# Fitting a nanobody to a GTP cyclohydrolase surface

How can one binder satisfy a row of carboxylates, a few greasy side chains and the polar backbone of a strand? That was the problem posed by this site on a GTP cyclohydrolase from Thermoactinomycetaceae. Hydrophobic groups benefit from being covered, while charged and polar groups need partners to replace the water they lose.

The target sequence: MFLAILHYLLTAEEVAKHRQAHRDYLDTCYRKKQLIASGPMVPPTGGLILFRVKKREEVEQIIEQDPFFKNGVAEYQVMEFDAVKSDPEFRAMFLDE

The starting nanobody (VHH): QVQLQESGGGLVQPGGSLRLSCAASGRTDNTPGMSWFRQAPGKEREFVATARWSGGRTFYADSVQGRFTVSRDNAKNTVYLQMNSLKPEDTAVYYCAILVYDPSGTPSLYWGQGTQVTVSS

A model of the two together, with the target as the first chain:
Amino acid sequence: MFLAILHYLLTAEEVAKHRQAHRDYLDTCYRKKQLIASGPMVPPTGGLILFRVKKREEVEQIIEQDPFFKNGVAEYQVMEFDAVKSDPEFRAMFLDE
Amino acid sequence: QVQLQESGGGLVQPGGSLRLSCAASGRTDNTPGMSWFRQAPGKEREFVATARWSGGRTFYADSVQGRFTVSRDNAKNTVYLQMNSLKPEDTAVYYCAILVYDPSGTPSLYWGQGTQVTVSS
Repeated sequence: MFLAILHYLLTAEEVAKHRQAHRDYLDTCYRKKQLIASGPMVPPTGGLILFRVKKREEVEQIIEQDPFFKNGVAEYQVMEFDAVKSDPEFRAMFLDE
Repeated sequence: QVQLQESGGGLVQPGGSLRLSCAASGRTDNTPGMSWFRQAPGKEREFVATARWSGGRTFYADSVQGRFTVSRDNAKNTVYLQMNSLKPEDTAVYYCAILVYDPSGTPSLYWGQGTQVTVSS
């Protein structure tokens, strides 16, 4: 599985200018079944995106089209992990496709 | 910690070229890449370009696409911004930035001091 960790490079005011475009973009990604979950950190110094796609190349392509990436709002760190344990319903829905 | 030093700025005519350097010192091993920003007087800081280490990919703001190129010299721990076909609108202080993670995964954001680029006839 892939997780992106986003950290803001810009001020909260500058981030806010791009927030709606970022959310609209993620809505398109959800419609394509590319994402599992996403949201801001608490406190909101960045965000997290949990991917449904199984290839790093697809993850990178999704990130590169994100308005937050394209406008230098956030830096993205992509982490891969092996989900050796999971909720059975989660696994059936997202992992054992 | 990490220190970034930009260089290569100066005065150039419209249509001219400059190459900026960003030299990094300290521990930069755990970073996704490096970014260039610029700030003109009275304006907000603006994204210019980024280089991601994963896959060696580069990305540019629309305003500089096709004119600017980011490159890396791993042996010198230095990133370059090649700026061609310069316009008066490119006049700004140029900054490099890097996000570096410690072993616990905690990020720290570092900015250079900036280098002035002036494009005028």

Numbering runs sequentially along each chain and follows no antibody scheme. All structures, and all judgments of whether a replacement strengthened, weakened or maintained binding, came from computation rather than experiment.

In the starting model, the binder's CDR2 faced the target's Glu60, Glu64 and Phe69, CDR1 lay against the strand from Glu75 to Gln77, and CDR3 covered His7 and Leu9. Each mutant was built on the current lead and compared with it, beginning with this design.

## 1. L109M

The CDR3 replacement L109M scored below the current lead. Leu109 had rested against the target's Leu9, but the mutant could not be placed reliably on the target. Methionine is also hydrophobic, so the difference may lie in leucine's branched, less flexible shape.

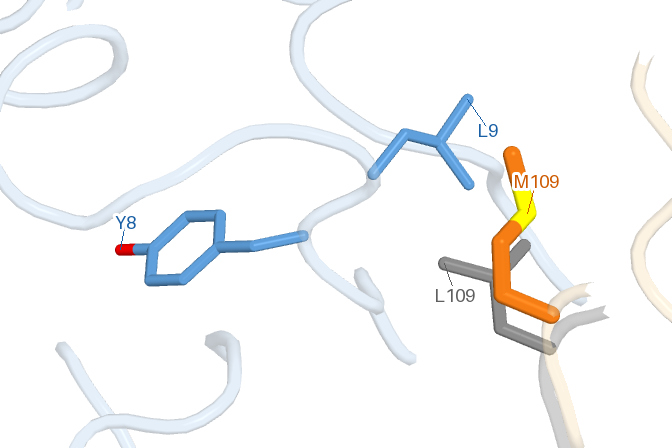
L109M beside the target's Tyr8 and Leu9, with the old side chain in gray, the new one in orange and target residues in blue. These views use one predicted model apiece and draw its polar contacts as dashes; the text follows the consensus of the predictions, so the two can differ.

## 2. G105L

With G105L, also in CDR3, the design ranked about level with the current lead. Gly105 had no consistent partner, whereas leucine reached the target's Met79. This extra hydrophobic contact apparently added little, and the lead was unchanged.

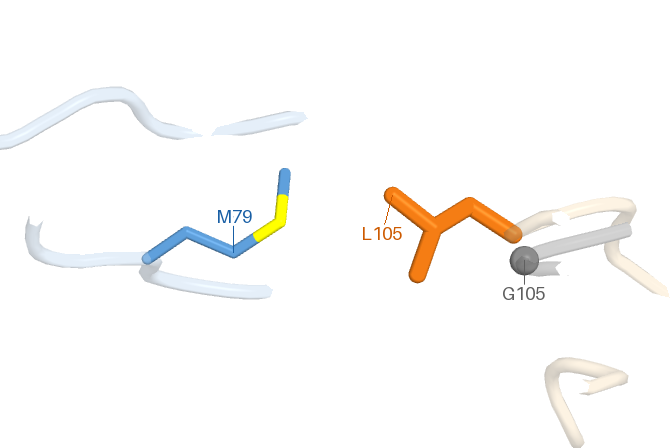
G105L shown with the target's Met79.

## 3. P107E

P107E ranked far worse than the current lead. Pro107 in CDR3 had leaned on the target's His7, and no dependable binding arrangement emerged with glutamate. Proline both restrains a loop and offers a nonpolar ring, so a flexible, charged side chain may have cost shape as well as packing.

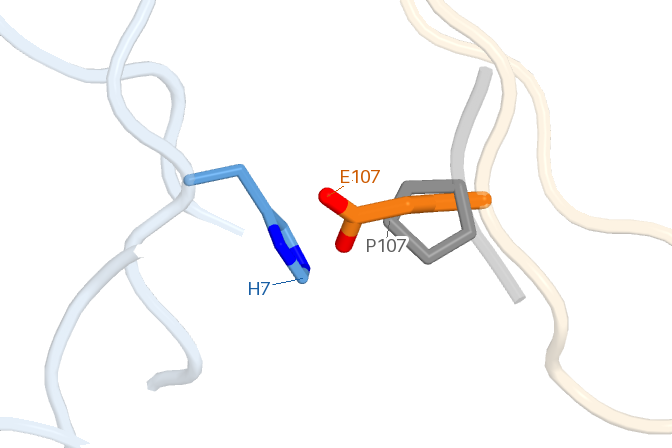
P107E next to the target's His7.

## 4. R57H+L109D

The pair R57H+L109D scored far below the current lead. Arg57 in CDR2 had formed a salt bridge with the target's Glu64, while Leu109 had covered the target's Leu9. The mutant's placement was too uncertain to assign new contacts. Histidine is shorter than arginine and mostly neutral, and aspartate is a poor neighbor for leucine, so either replacement could have been responsible.

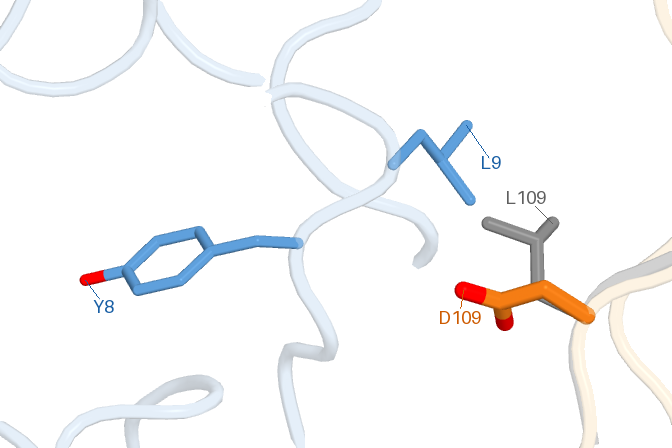
L109D near the target's Tyr8 and Leu9, with the mutant superimposed on the earlier design's pose.

## 5. S54T

S54T in CDR2 left the ranking essentially unchanged. Ser54 had only grazed the target's Glu60, and threonine found no lasting contact. Elsewhere, binder Arg45 gained a salt bridge to target Glu14, while binder Thr50 lost touch with target Phe69. These shifts may have been minor or may have cancelled out, and the replacement was not kept.

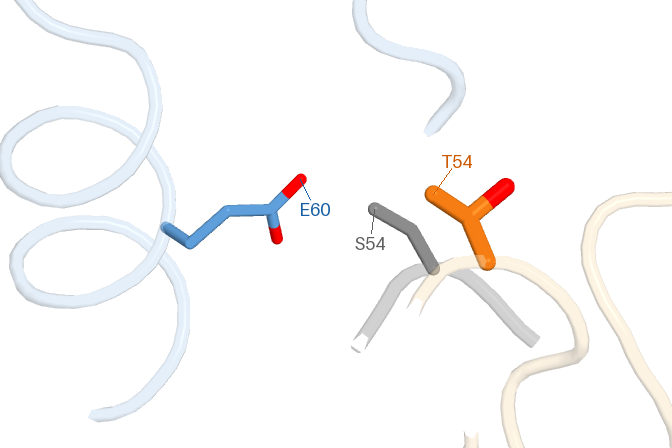
S54T with the target's Glu60.

## 6. P32V+L109W

Combining two replacements as P32V+L109W gave a mutant that ranked far worse. Pro32 in CDR1 had sat against the target's Glu75, Tyr76 and Gln77, and Leu109 against its Leu9. No trustworthy model of the new complex was obtained. Tryptophan may have been too bulky, or valine may have loosened CDR1, but their effects could not be separated.

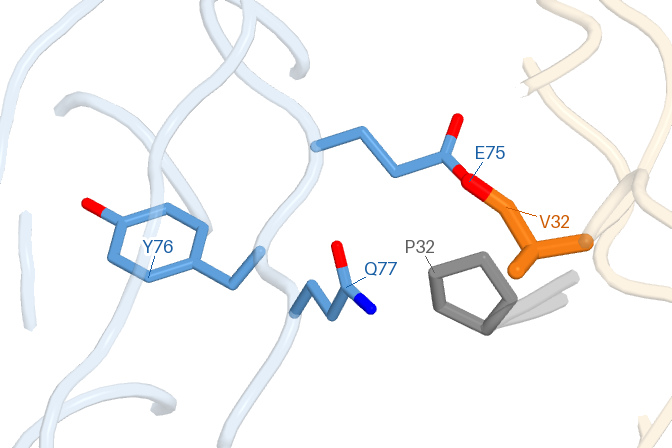
P32V alongside the target's Glu75, Tyr76 and Gln77.

## 7. S54I

S54I scored on a par with the current lead and was set aside. Like threonine, isoleucine gave up serine's faint contact with target Glu60, and binder Thr50 again left target Phe69. Since polar and hydrophobic side chains fared alike, position 54 probably contributed little to the interface.

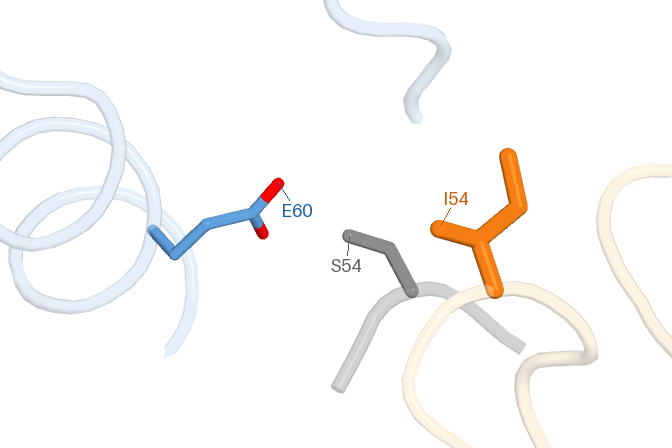
S54I with the target's Glu60.

## 8. G55N

G55N in CDR2 scored far above the current lead and took its place. Glycine had made no stable contact, but asparagine donated a hydrogen bond to the target's Glu64. Nearby, binder Arg57 gained a salt bridge to target Glu57. An amide suits this acidic helix because it can engage a carboxylate without adding negative charge. Replacing a flexible glycine may also have steadied the loop.

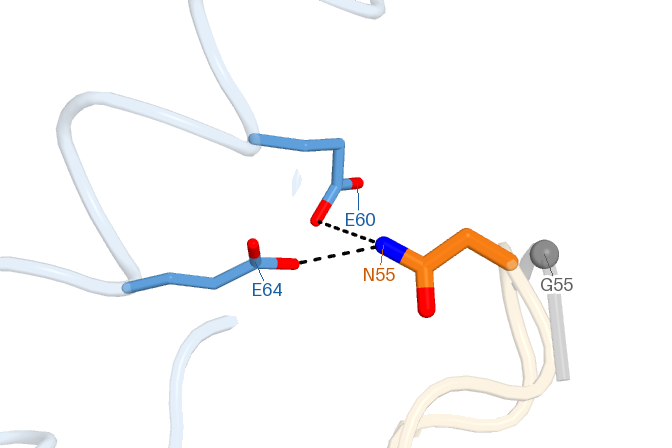
G55N facing the target's Glu60 and Glu64.

## 9. P32N+G105L

Added on top of G55N, P32N+G105L ranked better and became the current lead. Pro32 had lain against the target's Glu75 and Tyr76, whereas Asn32 hydrogen-bonded to the Tyr76 backbone, something a proline side chain cannot do. Binder Tyr101 also gained a hydrogen bond to target Glu75.

Leu105 had no regular partner this time. That, and its neutral result earlier, suggested Asn32 as the likelier contributor, although P32N was never tested alone.

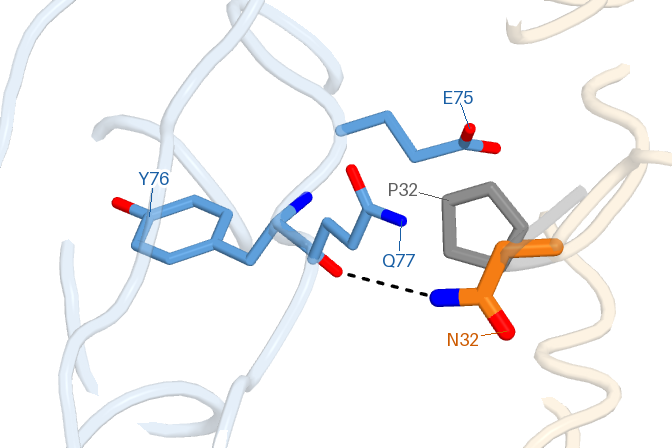
P32N beside the target's Glu75, Tyr76 and Gln77.

## 10. Y101S

The CDR3 mutant Y101S scored far below the current lead. Tyr101 had done two jobs, pressing against the target's His7 and hydrogen-bonding to its Glu75. The much shorter serine merely brushed target Gln77. Binder Asn32 and Arg52 also lost their hold on target Tyr76, though Arg52 gained a salt bridge to Glu64. A hydroxyl alone seemed insufficient without the ring's reach and surface.

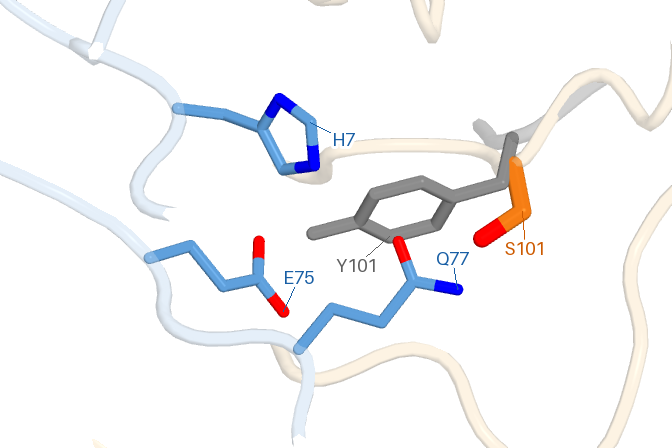
Y101S among the target's His7, Glu75 and Gln77.

## 11. L109N

With L109N, the design ranked worse. Leucine's packing against target Leu9 gave way to a hydrogen bond with that residue's backbone, and binder Ala97 picked up a Leu9 contact. Binder Asn32 traded its bond to target Tyr76 for contact with Glu75, and binder Arg52 stopped packing against Tyr76. The new polar bond apparently did not repay the loss of a snug leucine pair.

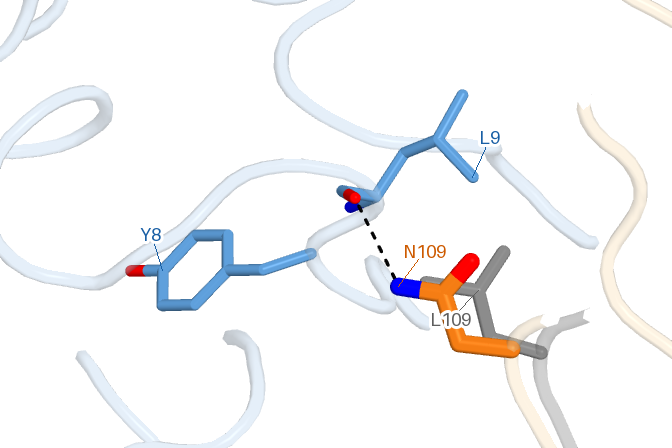
L109N near the target's Tyr8 and Leu9.

## 12. R57L

R57L scored below the current lead. Arg57 had bridged to the target's Glu57 and Glu64, whereas leucine settled against its Phe69. Binder Phe59 gained contact with target Lys70, but binder Arg52 left Phe69 and Asn32 lost its backbone bond. Hydrophobic contact seemed a poor substitute for positive charge beside this acidic helix.

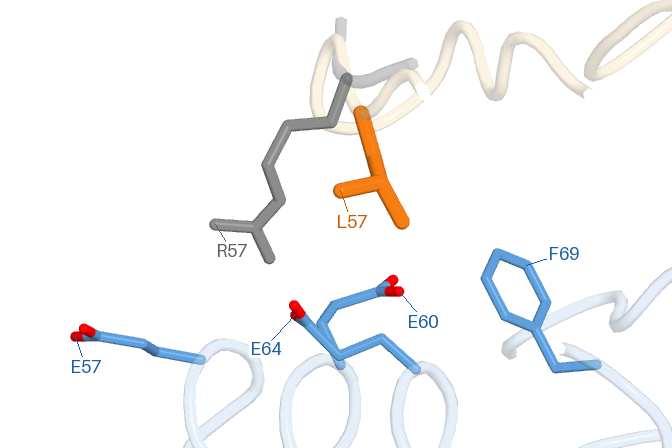
R57L with the target's Glu57, Glu60, Glu64 and Phe69.

## 13. M34N

The CDR1 replacement M34N ranked about the same as the current lead. Neither methionine nor asparagine engaged the target consistently, which probably explains why the change in polarity mattered so little. Met34 was retained.

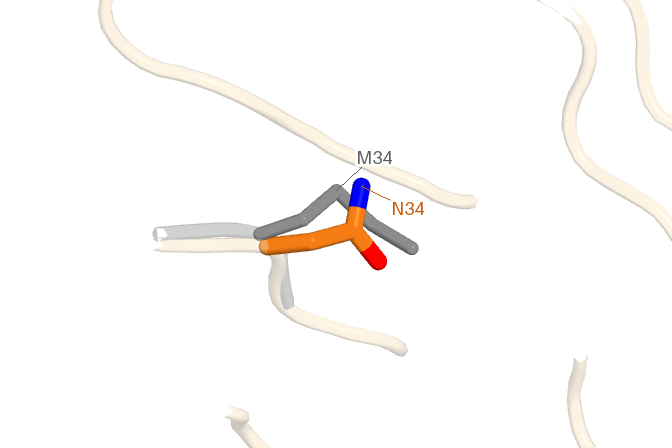
M34N, with no target residue near enough to be drawn.

## 14. N55P

N55P scored roughly even with the current lead. Asn55, which by now hydrogen-bonded to both Glu60 and Glu64 of the target, gave way to a proline resting against Glu60. Binder Asn32 lost its bond to target Tyr76, and binder Arg52 its packing there.

Those hydrogen bonds therefore appeared dispensable. Asparagine and proline both suit turns, so loop shape may matter at position 55 as much as polar contact. The lead kept Asn55.

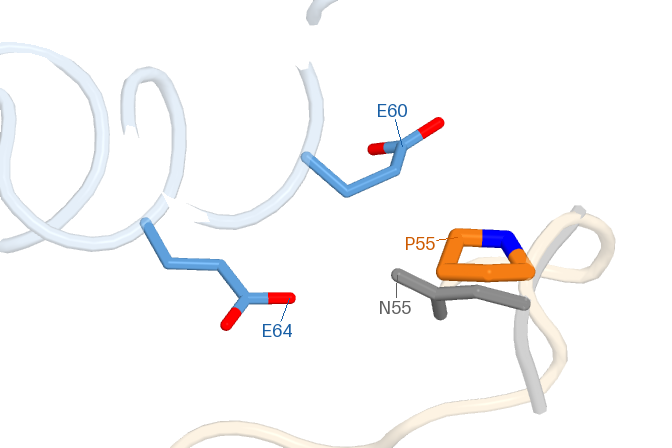
N55P facing the target's Glu60 and Glu64.

## 15. F59K+L99V

The double mutant F59K+L99V ranked far worse. Phe59 in CDR2 had covered the target's Glu64 and Phe69, and Leu99 in CDR3 had nestled among its His7, Leu9 and Glu75. Where the mutant would sit remained unresolved. Lysine might complement a glutamate but lacks an aromatic face, and valine has less reach than leucine, so either loss could have mattered.

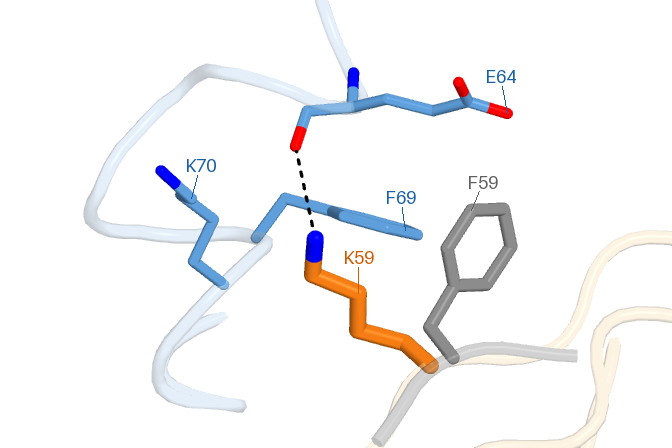
F59K with the target's Glu64, Phe69 and Lys70.

## 16. S35M+L99Y

S35M+L99Y scored far below the current lead. In CDR1, Met35 made fuller contact with target Leu9 than serine had. Tyr99 still touched the target's His7 and Glu75 and added a hydrogen bond to His7, but it no longer met Leu9.

Binder Asn32 gained contact with Glu75, while binder Arg52 and Arg57 lost their salt bridges to target Glu60 and Glu57, respectively, and Arg52 lost its packing against Tyr76. The added bulk may have shifted the nanobody, though neither replacement could be blamed individually.

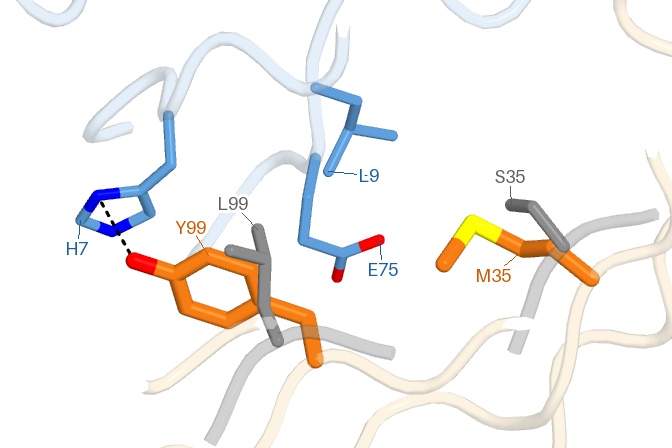
S35M+L99Y around the target's His7, Leu9 and Glu75.

## 17. N55F

N55F ranked worse than the current lead. Phenylalanine lay against the target's Arg56 instead of hydrogen-bonding to its Glu60 and Glu64. The same Tyr76 contacts vanished as with proline, but here binder Arg57 also lost its salt bridge to target Glu57. A large ring may have disturbed a loop arrangement that compact asparagine and proline both allowed.

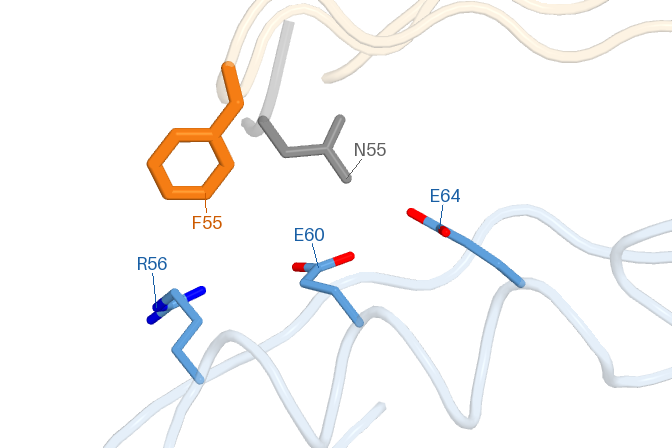
N55F with the target's Arg56, Glu60 and Glu64.

## The final design

The best design was mutant 9, carrying P32N+G55N+G105L. It ranked far better than the starting nanobody, and its interface was predicted with confidence.

Its sequence: QVQLQESGGGLVQPGGSLRLSCAASGRTDNTNGMSWFRQAPGKEREFVATARWSNGRTFYADSVQGRFTVSRDNAKNTVYLQMNSLKPEDTAVYYCAILVYDPSLTPSLYWGQGTQVTVSS

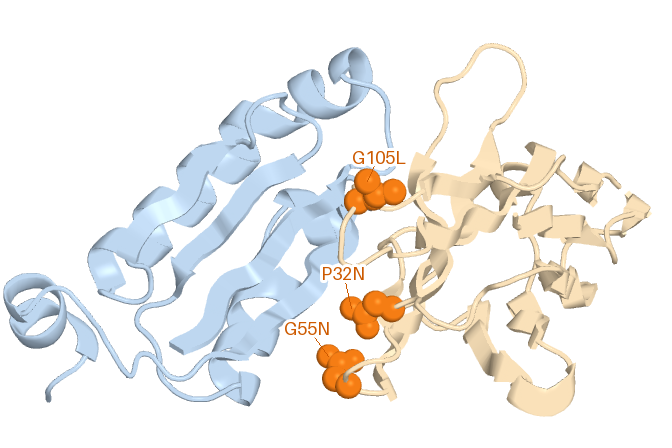
The whole final complex, with the target in pale blue, the binder in pale orange and side chains that differ from the start as orange spheres.

## What this target wants from a binder

Opposite the target's Glu57, Glu60 and Glu64, the predictions favored positive charge, supplied by binder Arg52 and Arg57. At binder position 55 they favored a compact residue suited to turns, with asparagine and proline doing about equally well. Along the target strand, the preferred design used Asn32 to reach the backbone of Tyr76.

Around the target's His7 and Leu9, the models favored closely fitted CDR3 side chains: leucine at 109, proline at 107 and tyrosine at 101, which also reached target Glu75. Binder Leu99 and Phe59 looked worth keeping too, though they were changed only in double mutants. The framework contacts went untested. There, Phe37 and Phe47 supplied packing, while Glu44 and Arg45 paired with the target's Lys17 and Glu14.

Replacements at binder positions 34, 54 and 105 made little difference on their own. The predictions argued against removing the charge at 57, shrinking Tyr101 to serine, putting glutamate at 107, placing a bulky ring at 55, or exchanging Leu109, even for something as similar as methionine.